The surface covered by this binder ran from the end of a helix across neighboring strands and loops, mixing leucine, valine and isoleucine side chains with positively charged ones. It belonged to 18S rRNA (pseudouridine-N1)-methyltransferase from Bilateria, and the sequence used may represent one domain of that protein.

Target sequence: MSEEYDTVAPPGAKRMKTDEFIEQKRVLYVVLEGCSLESAKIGKDYVILCSDKHANFLRKNKKDPAEYRPDILHQCLLNLLDSPLNRAGQLQVFFRTNKSVLVQVSPQCRIPRTFDRFCGLMVQLLHKLVVRAADSSQKLLTVIKNPVSNYLPVGSRKLLMSFNTEELILPNKLISPEDEAPLVVAIGGIARGKNDLNRKLVSARAVTINTSNAVPQ

Starting minibinder, 69 residues: MDARADVIAADVRRAIEAGNDDLADRLLDIYEAYESMAGGPEGDALFRYYESNPSPDEILDWLARRRRR

Co-folded model of the target and the binder:
Amino acid sequence: MSEEYDTVAPPGAKRMKTDEFIEQKRVLYVVLEGCSLESAKIGKDYVILCSDKHANFLRKNKKDPAEYRPDILHQCLLNLLDSPLNRAGQLQVFFRTNKSVLVQVSPQCRIPRTFDRFCGLMVQLLHKLVVRAADSSQKLLTVIKNPVSNYLPVGSRKLLMSFNTEELILPNKLISPEDEAPLVVAIGGIARGKNDLNRKLVSARAVTINTSNAVPQ
Amino acid sequence: MDARADVIAADVRRAIEAGNDDLADRLLDIYEAYESMAGGPEGDALFRYYESNPSPDEILDWLARRRRR
């Protein structure tokens, strides 16, 4: 009979199995910086401000709709959490919004496939500061205190990327064999919608994540 | 989730919307402390103090003193 870790004084909910999750080693940390994720009350409902859906509201409030692209964050999270590295428990994702909200994303989180459902989940996250699994008390998305460096492994190799870089680092140079320090990749400018570079960064990050399965040499 | 936690979380959200990062971080510490004690006498005491509108630093100092016993 497996032993359960019940380290929290819960109101009676049994935790999900955490032993597999705890024993897995992170080899890649991704920090998405400058993400567009801002709620506002429009009418009687709270929504996530989007350039295409809320352009009139944004303009009336002297805000540039081009800066309101939470759809880019949505696609980044889908690609990252669908990755083989995440399925192997080796990826930890954080994102930070333009309002300095820092969020830790559990590898177990399933990001809604449709943008409308994603926005509903994000309103919940921004209002409740945590999203938990329905069948357990496991935190899936958590608003945490800055700075993100407090949550990164000591001695990790840190790489800062921007949308304006003309070159991508080859994936086999980013991820090292198991005996080397974990890699932290910080990606800035996620919220900007002024050109196709935001979508190219998502594609480049998807290529980088996918090469975690590169043949070892 | 309880209604008391929602009150503190709403204050965190308002601090974020105002661009006050320092306040938001302090309120997050208070929120996490409340969540850890919710449903017990320490949580009741914390929330009662919170309702009296002390500064976030006063609440955090109050918490630090109680944890030392």

Every structure and binding verdict here was predicted from a model, not measured.

At the start, the binder's first helix placed Asp6 against target Lys128, Ala9 and Val12 against Leu129, Arg13 against His127, and Ile16 against Val101. Its second helix lay along target Val143 to Lys145 and also reached Lys128 and Leu129. Each trial made substitutions in the working design, meaning the best binder so far, and was compared with it.

## Trial 1: Tyr31 to Phe

Binder Tyr31, in the second helix, rested on target Leu129 and hydrogen-bonded to the backbone of Lys128. Changing it to Phe was predicted to be advantageous, and the substitution was carried forward. Phe31 gave up the hydrogen bond but packed against both Leu129 and Val130. Without its hydroxyl, the ring probably settled more comfortably on these nonpolar side chains.

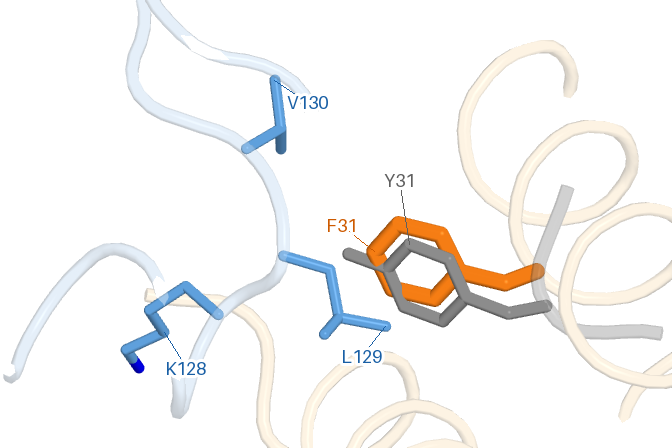
Tyr31 to Phe, with the old side chain in gray, the new one in orange, and target Lys128, Leu129 and Val130 in blue. Here and below, any dashes link polar atoms that lie close in one sampled model; the discussion ignores those that don't recur across predictions.

## Trial 2: Ala9 to Phe

Ala9, whose methyl group met target Leu129 from the binder's first helix, became Phe. The variant ranked far worse and was dropped. It could not be placed reliably on the target, so any explanation is an inference, but a large ring may not have fitted where the helix approached so closely.

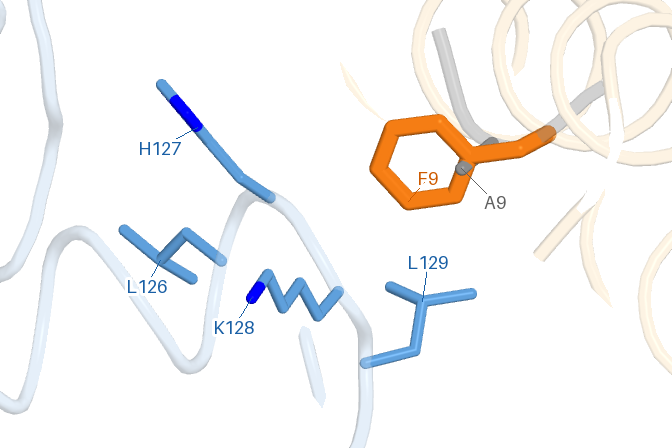
Ala9 to Phe, beside target Leu126, His127, Lys128 and Leu129.

## Trial 3: Phe31 to Leu

Leu replaced binder Phe31, the ring lying on target Leu129 and Val130. Predicted binding was weaker, so Phe stayed. No dependable bound arrangement emerged. Leucine is also hydrophobic, which suggests that the ring's size or flat shape mattered as well as its greasiness.

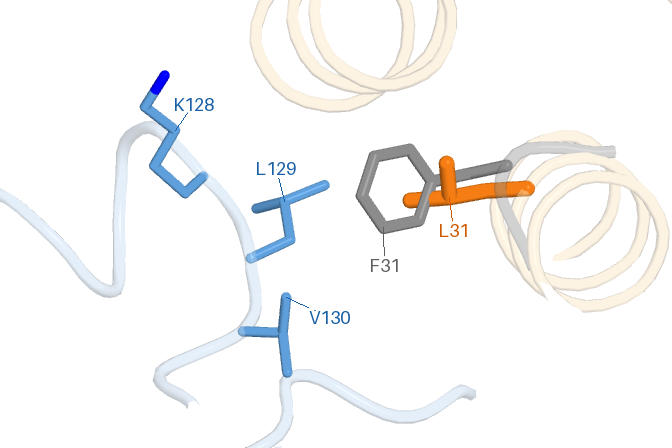
Phe31 to Leu, with target Lys128, Leu129 and Val130.

## Trial 4: Asp25 to Glu, Leu28 to Phe

Both substitutions enlarged side chains in the binder's second helix, where Asp25 touched target Lys145 and Leu28 lay across Val143, Ile144 and Lys145. The pair ranked worse and was not kept. Glu25 and Phe28 retained those partners, but binder Asp29 no longer packed against Lys145. The added bulk may have disturbed the fit around that lysine, though neither substitution was tested alone.

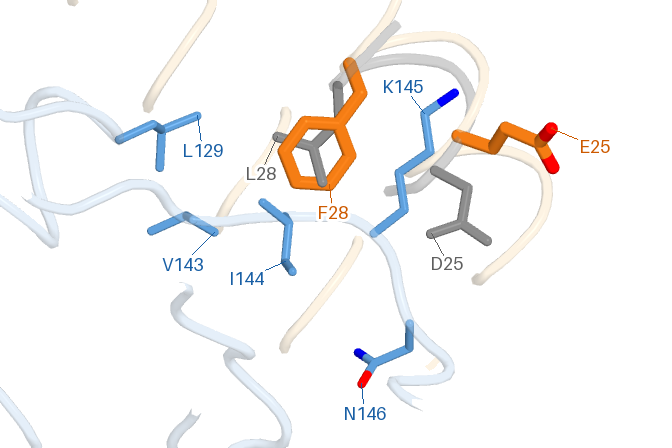
Asp25 to Glu and Leu28 to Phe, near target Leu129 and Val143 to Asn146.

## Trial 5: Asp6 to Gln, Leu28 to Gln

Glutamine replaced both binder Asp6, which formed a salt bridge with target Lys128, and binder Leu28, which covered Val143 to Lys145. This was predicted to be very damaging, and the working design stood. The variant's position on the target was uncertain. Losing a charge pair, putting a polar amide on a nonpolar patch, or both could have been responsible.

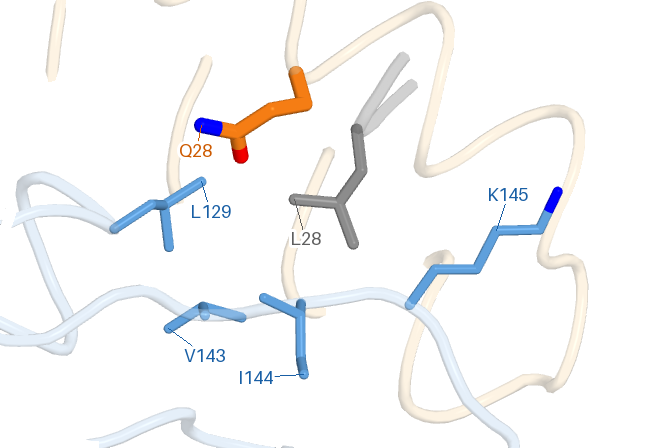
Leu28 to Gln, among target Leu129, Val143, Ile144 and Lys145.

## Trial 6: Tyr34 to Phe

Tyr34, in the binder's second helix, had no consistent contact with the target before it became Phe. The change was predicted to be tolerated, ranking about the same, and was not adopted. Phe34 found no regular partner either. The same hydroxyl removal that helped at position 31 probably did little here because this ring was outside the interface.

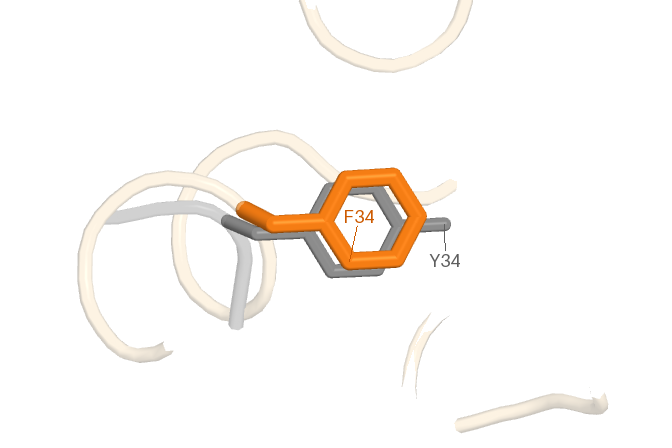
Tyr34 to Phe, with no target residue close enough to draw.

## Trial 7: Glu35 to Arg

In the working design, Glu35 of the second helix formed a salt bridge with target Arg132. Reversing its charge with Arg weakened predicted binding, and Glu was retained. Arg35 leaned on target Val130 but sat close to Arg132 and Lys139. An attraction had apparently been exchanged for a repulsion that the new packing could not offset.

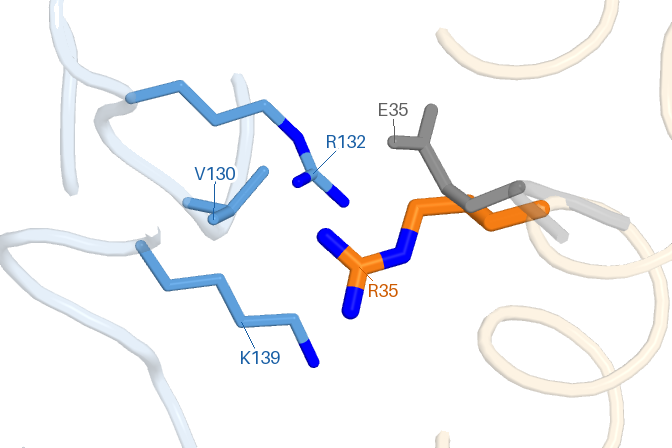
Glu35 to Arg, with target Val130, Arg132 and Lys139.

## Trial 8: Met1 to Ser, Arg4 to Gln

At the binder's amino terminus, Met1 only grazed target Lys128, while Arg4 in the first helix had no lasting partner. With Ser and Gln in their places, predicted binding was essentially unchanged, and the working design was left alone. Neither new residue engaged the target consistently, suggesting that these positions contributed little.

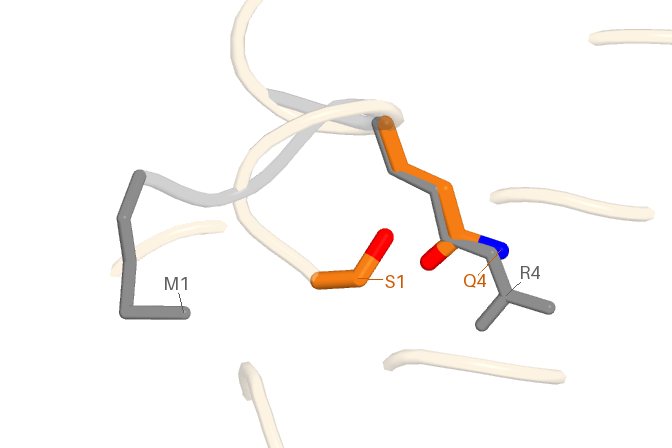
Met1 to Ser and Arg4 to Gln, with the old binder overlaid on the new pose and no target residue near enough to show.

## Trial 9: Phe31 to Tyr, Glu35 to Leu

Binder Phe31, on target Leu129 and Val130, returned to Tyr, and binder Glu35, paired with Arg132, became Leu. The combination ranked far worse and was discarded. Its contacts could not be read with confidence. Restoring Tyr undid the earlier gain, and losing the salt bridge plausibly added to the cost.

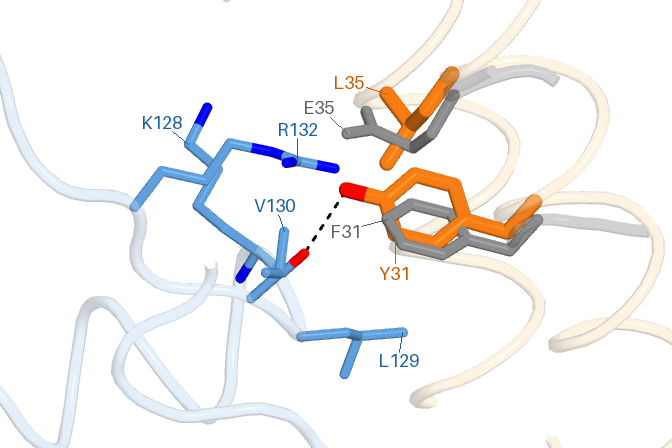
Phe31 to Tyr and Glu35 to Leu, beside target Lys128, Leu129, Val130 and Arg132.

## Trial 10: Asp29 to Glu, Glu32 to His

In the binder's second helix, Asp29 packed against target Lys145 and formed a salt bridge with it, whereas Glu32 had no stable contact. Predicted binding was much stronger with Glu29 and His32, and both entered the working design.

Glu29 kept the salt bridge, though not the packing. His32 hydrogen-bonded to the backbone of target Val143, and binder Asp25 gained a hydrogen bond to the backbone of Asn146. Such bonds demand particular distances and angles, so they may have fixed the helix more precisely along this stretch. The share owed to each substitution could not be separated.

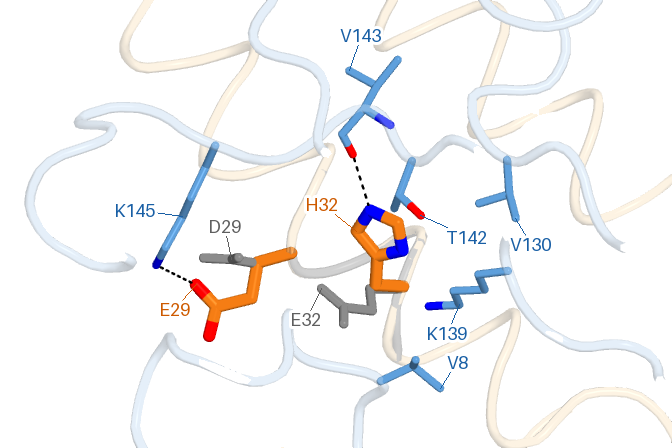
Asp29 to Glu and Glu32 to His, with the old binder overlaid on the new pose, near target Lys139, Thr142, Val143 and Lys145.

## Trial 11: Arg13 to Ser, His32 to Phe

Ser replaced binder Arg13, which lay against target His127, and Phe replaced binder His32, which bonded to the Val143 backbone. Together they were predicted to be highly damaging, and neither was kept. The model gave no trustworthy placement. A Phe side chain cannot make histidine's hydrogen bond and Ser lacks arginine's reach, so both helices may have lost a hold.

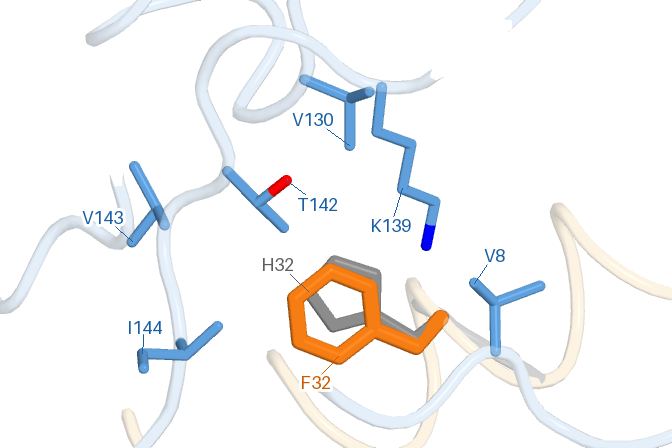
His32 to Phe, with the variant overlaid on the earlier pose, near target Val130, Thr142, Val143 and Ile144.

## Trial 12: His32 to Glu, Glu35 to Phe

Binder His32, bonded to the backbone of target Val143, reverted to Glu, while Glu35, the partner of target Arg132, became Phe. Far weaker predicted binding ruled the pair out. Glu32 merely brushed target Lys139, and Phe35 lay against Val130, Arg132 and Lys139. The ring's packing seemed a poor exchange for the lost hydrogen bond and salt bridge.

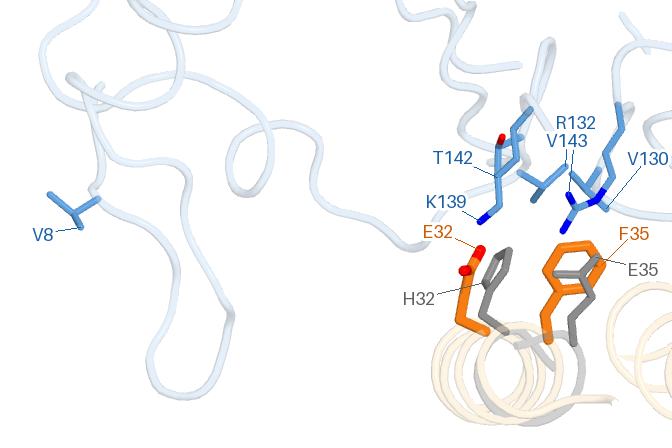
His32 to Glu and Glu35 to Phe, with target Val130, Arg132, Lys139 and Val143.

## Trial 13: Arg13 to Ala, Glu35 to Ala

Binder Arg13 and Glu35, which met target His127 and Arg132 respectively, were both trimmed to Ala. The result ranked far below the working design and was set aside. No clear binding geometry was found. Removing the salt bridge was a likely contributor, given trial 7, but the cost of shortening Arg13 remained unknown.

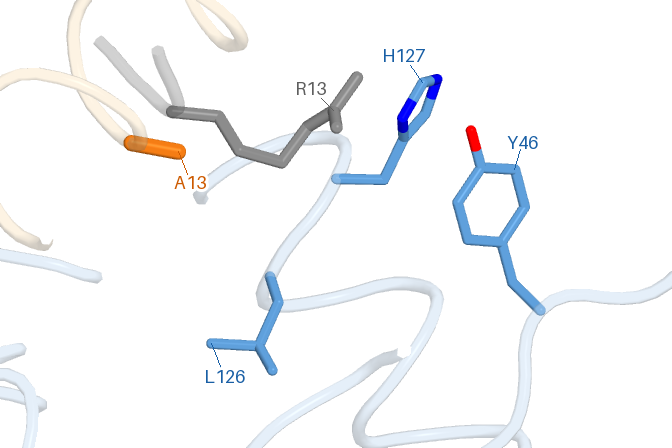
Arg13 to Ala, near target Tyr46, Leu126 and His127.

## Trial 14: Arg13 to Ala, Phe31 to Val

Binder Arg13, on target His127, again became Ala, this time with Val replacing Phe31 over target Leu129 and Val130. Predicted binding was much weaker, and the working design did not change. The bound arrangement was again unresolved. Short, branched valine probably could not cover the ring's footprint, although the loss of Arg13 may also have counted.

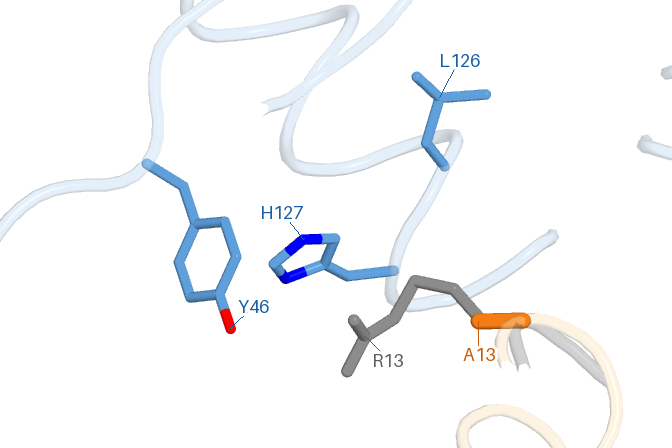
Arg13 to Ala, with the variant overlaid on the earlier pose, beside target Tyr46, Leu126 and His127.

## Trial 15: Leu28 to Met

Met took the place of binder Leu28, which spanned target Val143, Ile144 and Lys145. The substitution was predicted to be damaging, so Leu remained. Met28 touched the same residues, and the contacts therefore did not explain the result. One possibility is that the more flexible methionine cost more to hold in position.

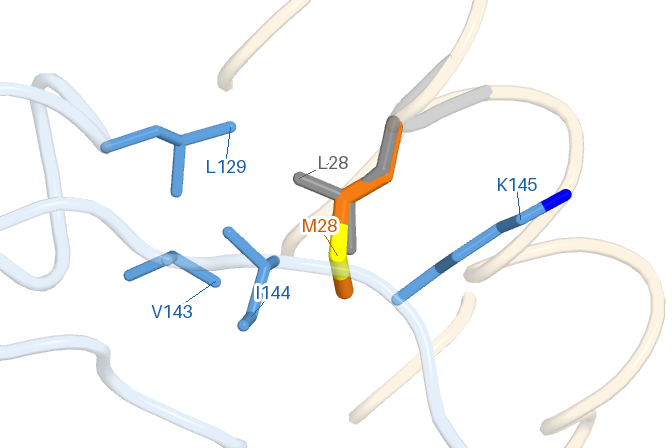
Leu28 to Met, with target Leu129, Val143, Ile144 and Lys145.

## Trial 16: Met1 to Leu, Phe31 to Leu

Leucine replaced binder Met1, in glancing contact with target Lys128, and binder Phe31, seated on Leu129 and Val130. This variant ranked far worse and went no further. Leu1 still only skimmed Lys128, while Leu31 scarcely reached Leu129 and lost Val130. Binder Glu35 gained a salt bridge to target Lys139, evidently too little to compensate. In light of trial 3, position 31 was the likelier cause.

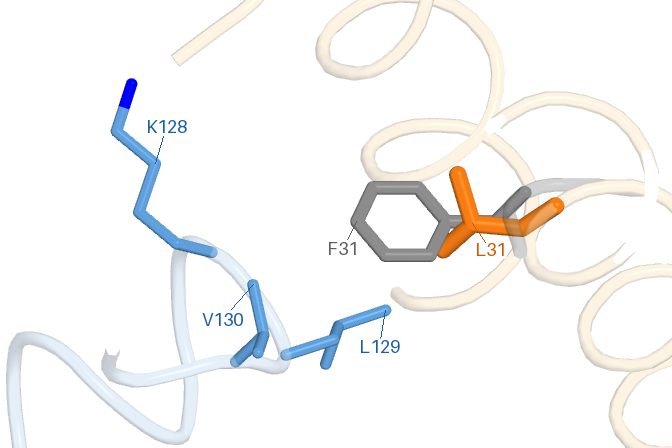
Phe31 to Leu, next to target Lys128, Leu129 and Val130.

## Trial 17: Phe31 to Leu, Glu35 to Gln

Binder Phe31, covering target Leu129 and Val130, became Leu, and Glu35, bridged to target Arg132, became Gln. The pair was predicted to be severely damaging and was rejected. Leu31 packed against Leu129 alone, and Gln35 made only faint contact with Val130 and Arg132. Glutamine resembles glutamate in size but is neutral, suggesting that charge had held the Arg132 contact together.

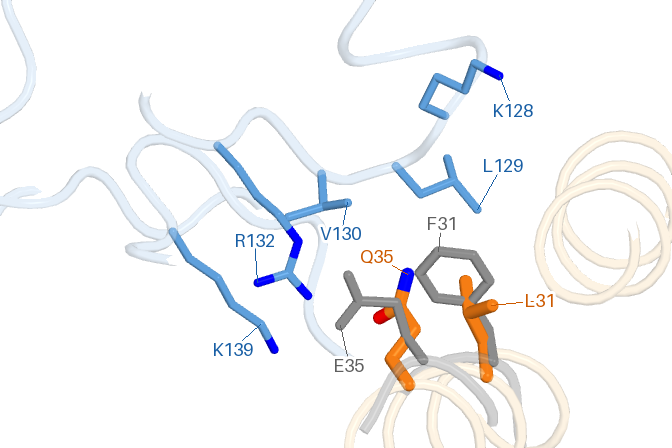
Phe31 to Leu and Glu35 to Gln, with target Leu129, Val130, Arg132 and Lys139.

## Trial 18: Asp25 to Asn, Ser55 to Pro

Binder Asp25, which touched target Lys145 and hydrogen-bonded to the Asn146 backbone, became Asn. Ser55, in a binder loop with no persistent target contact, became Pro. The variant ranked better and became the working design. Asn25 kept the same contacts, Pro55 formed no steady ones, and binder Leu28 lost its packing on target Ile144, so the contacts offered no clear explanation. An amide might suit the backbone bond better, or proline might stiffen the loop, but neither was tested separately.

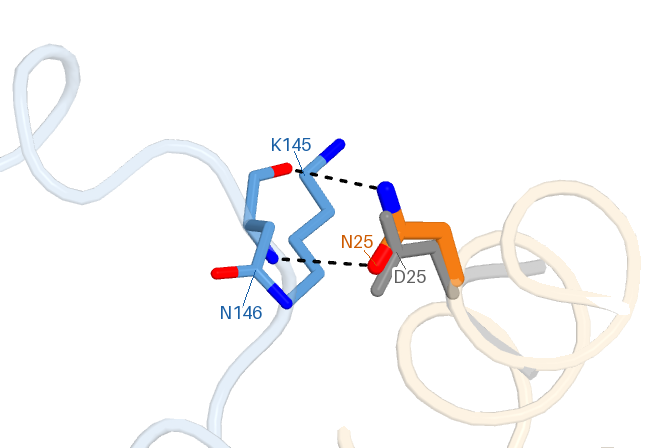
Asp25 to Asn, beside target Lys145 and Asn146.

## The resulting design

The best design overall came from trial 18 and carried Asp25 to Asn, Asp29 to Glu, Tyr31 to Phe, Glu32 to His and Ser55 to Pro. It ranked far better than the start, and its interface was predicted with confidence.

Final sequence: MDARADVIAADVRRAIEAGNDDLANRLLEIFHAYESMAGGPEGDALFRYYESNPPPDEILDWLARRRRR

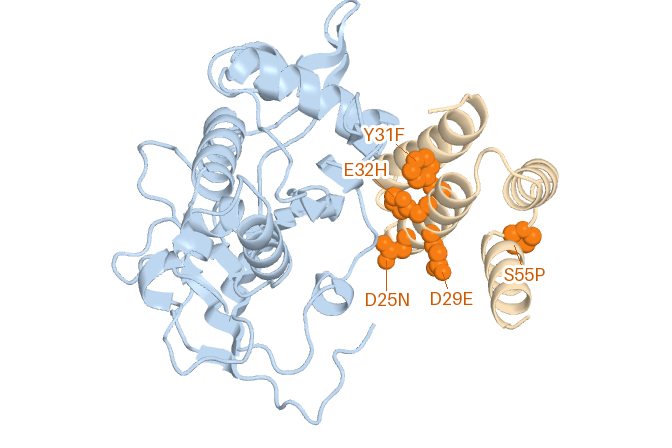
The whole final complex, with the target in pale blue, the binder in pale orange, and side chains that differ from the start as orange spheres.

## What this target wanted

The predictions favored a closely fitted hydrophobic center. Binder position 31 did best with Phe over target Leu129 and Val130, ahead of Tyr or Leu. Position 28 did best with Leu against target Val143 and Lys145, and small Ala at position 9 far outranked Phe. Binder Val12 and Ile16 added nonpolar contacts but were never varied.

Around that center, the predictions favored acidic binder residues facing positive target ones: Asp6 with Lys128, Glu29 with Lys145, and Glu35 with Arg132. Binder Arg13, Asn25 and His32 supplied hydrogen bonds to the target backbone at His127, Asn146 and Val143, respectively. Among these polar positions only 35 was changed alone, so the other preferences were less certain.

The changes to avoid, by these predictions, were bulk at position 9, loss of the ring at 31, positive charge at 35, and combinations that removed salt bridges or the hydrogen bond made by His32.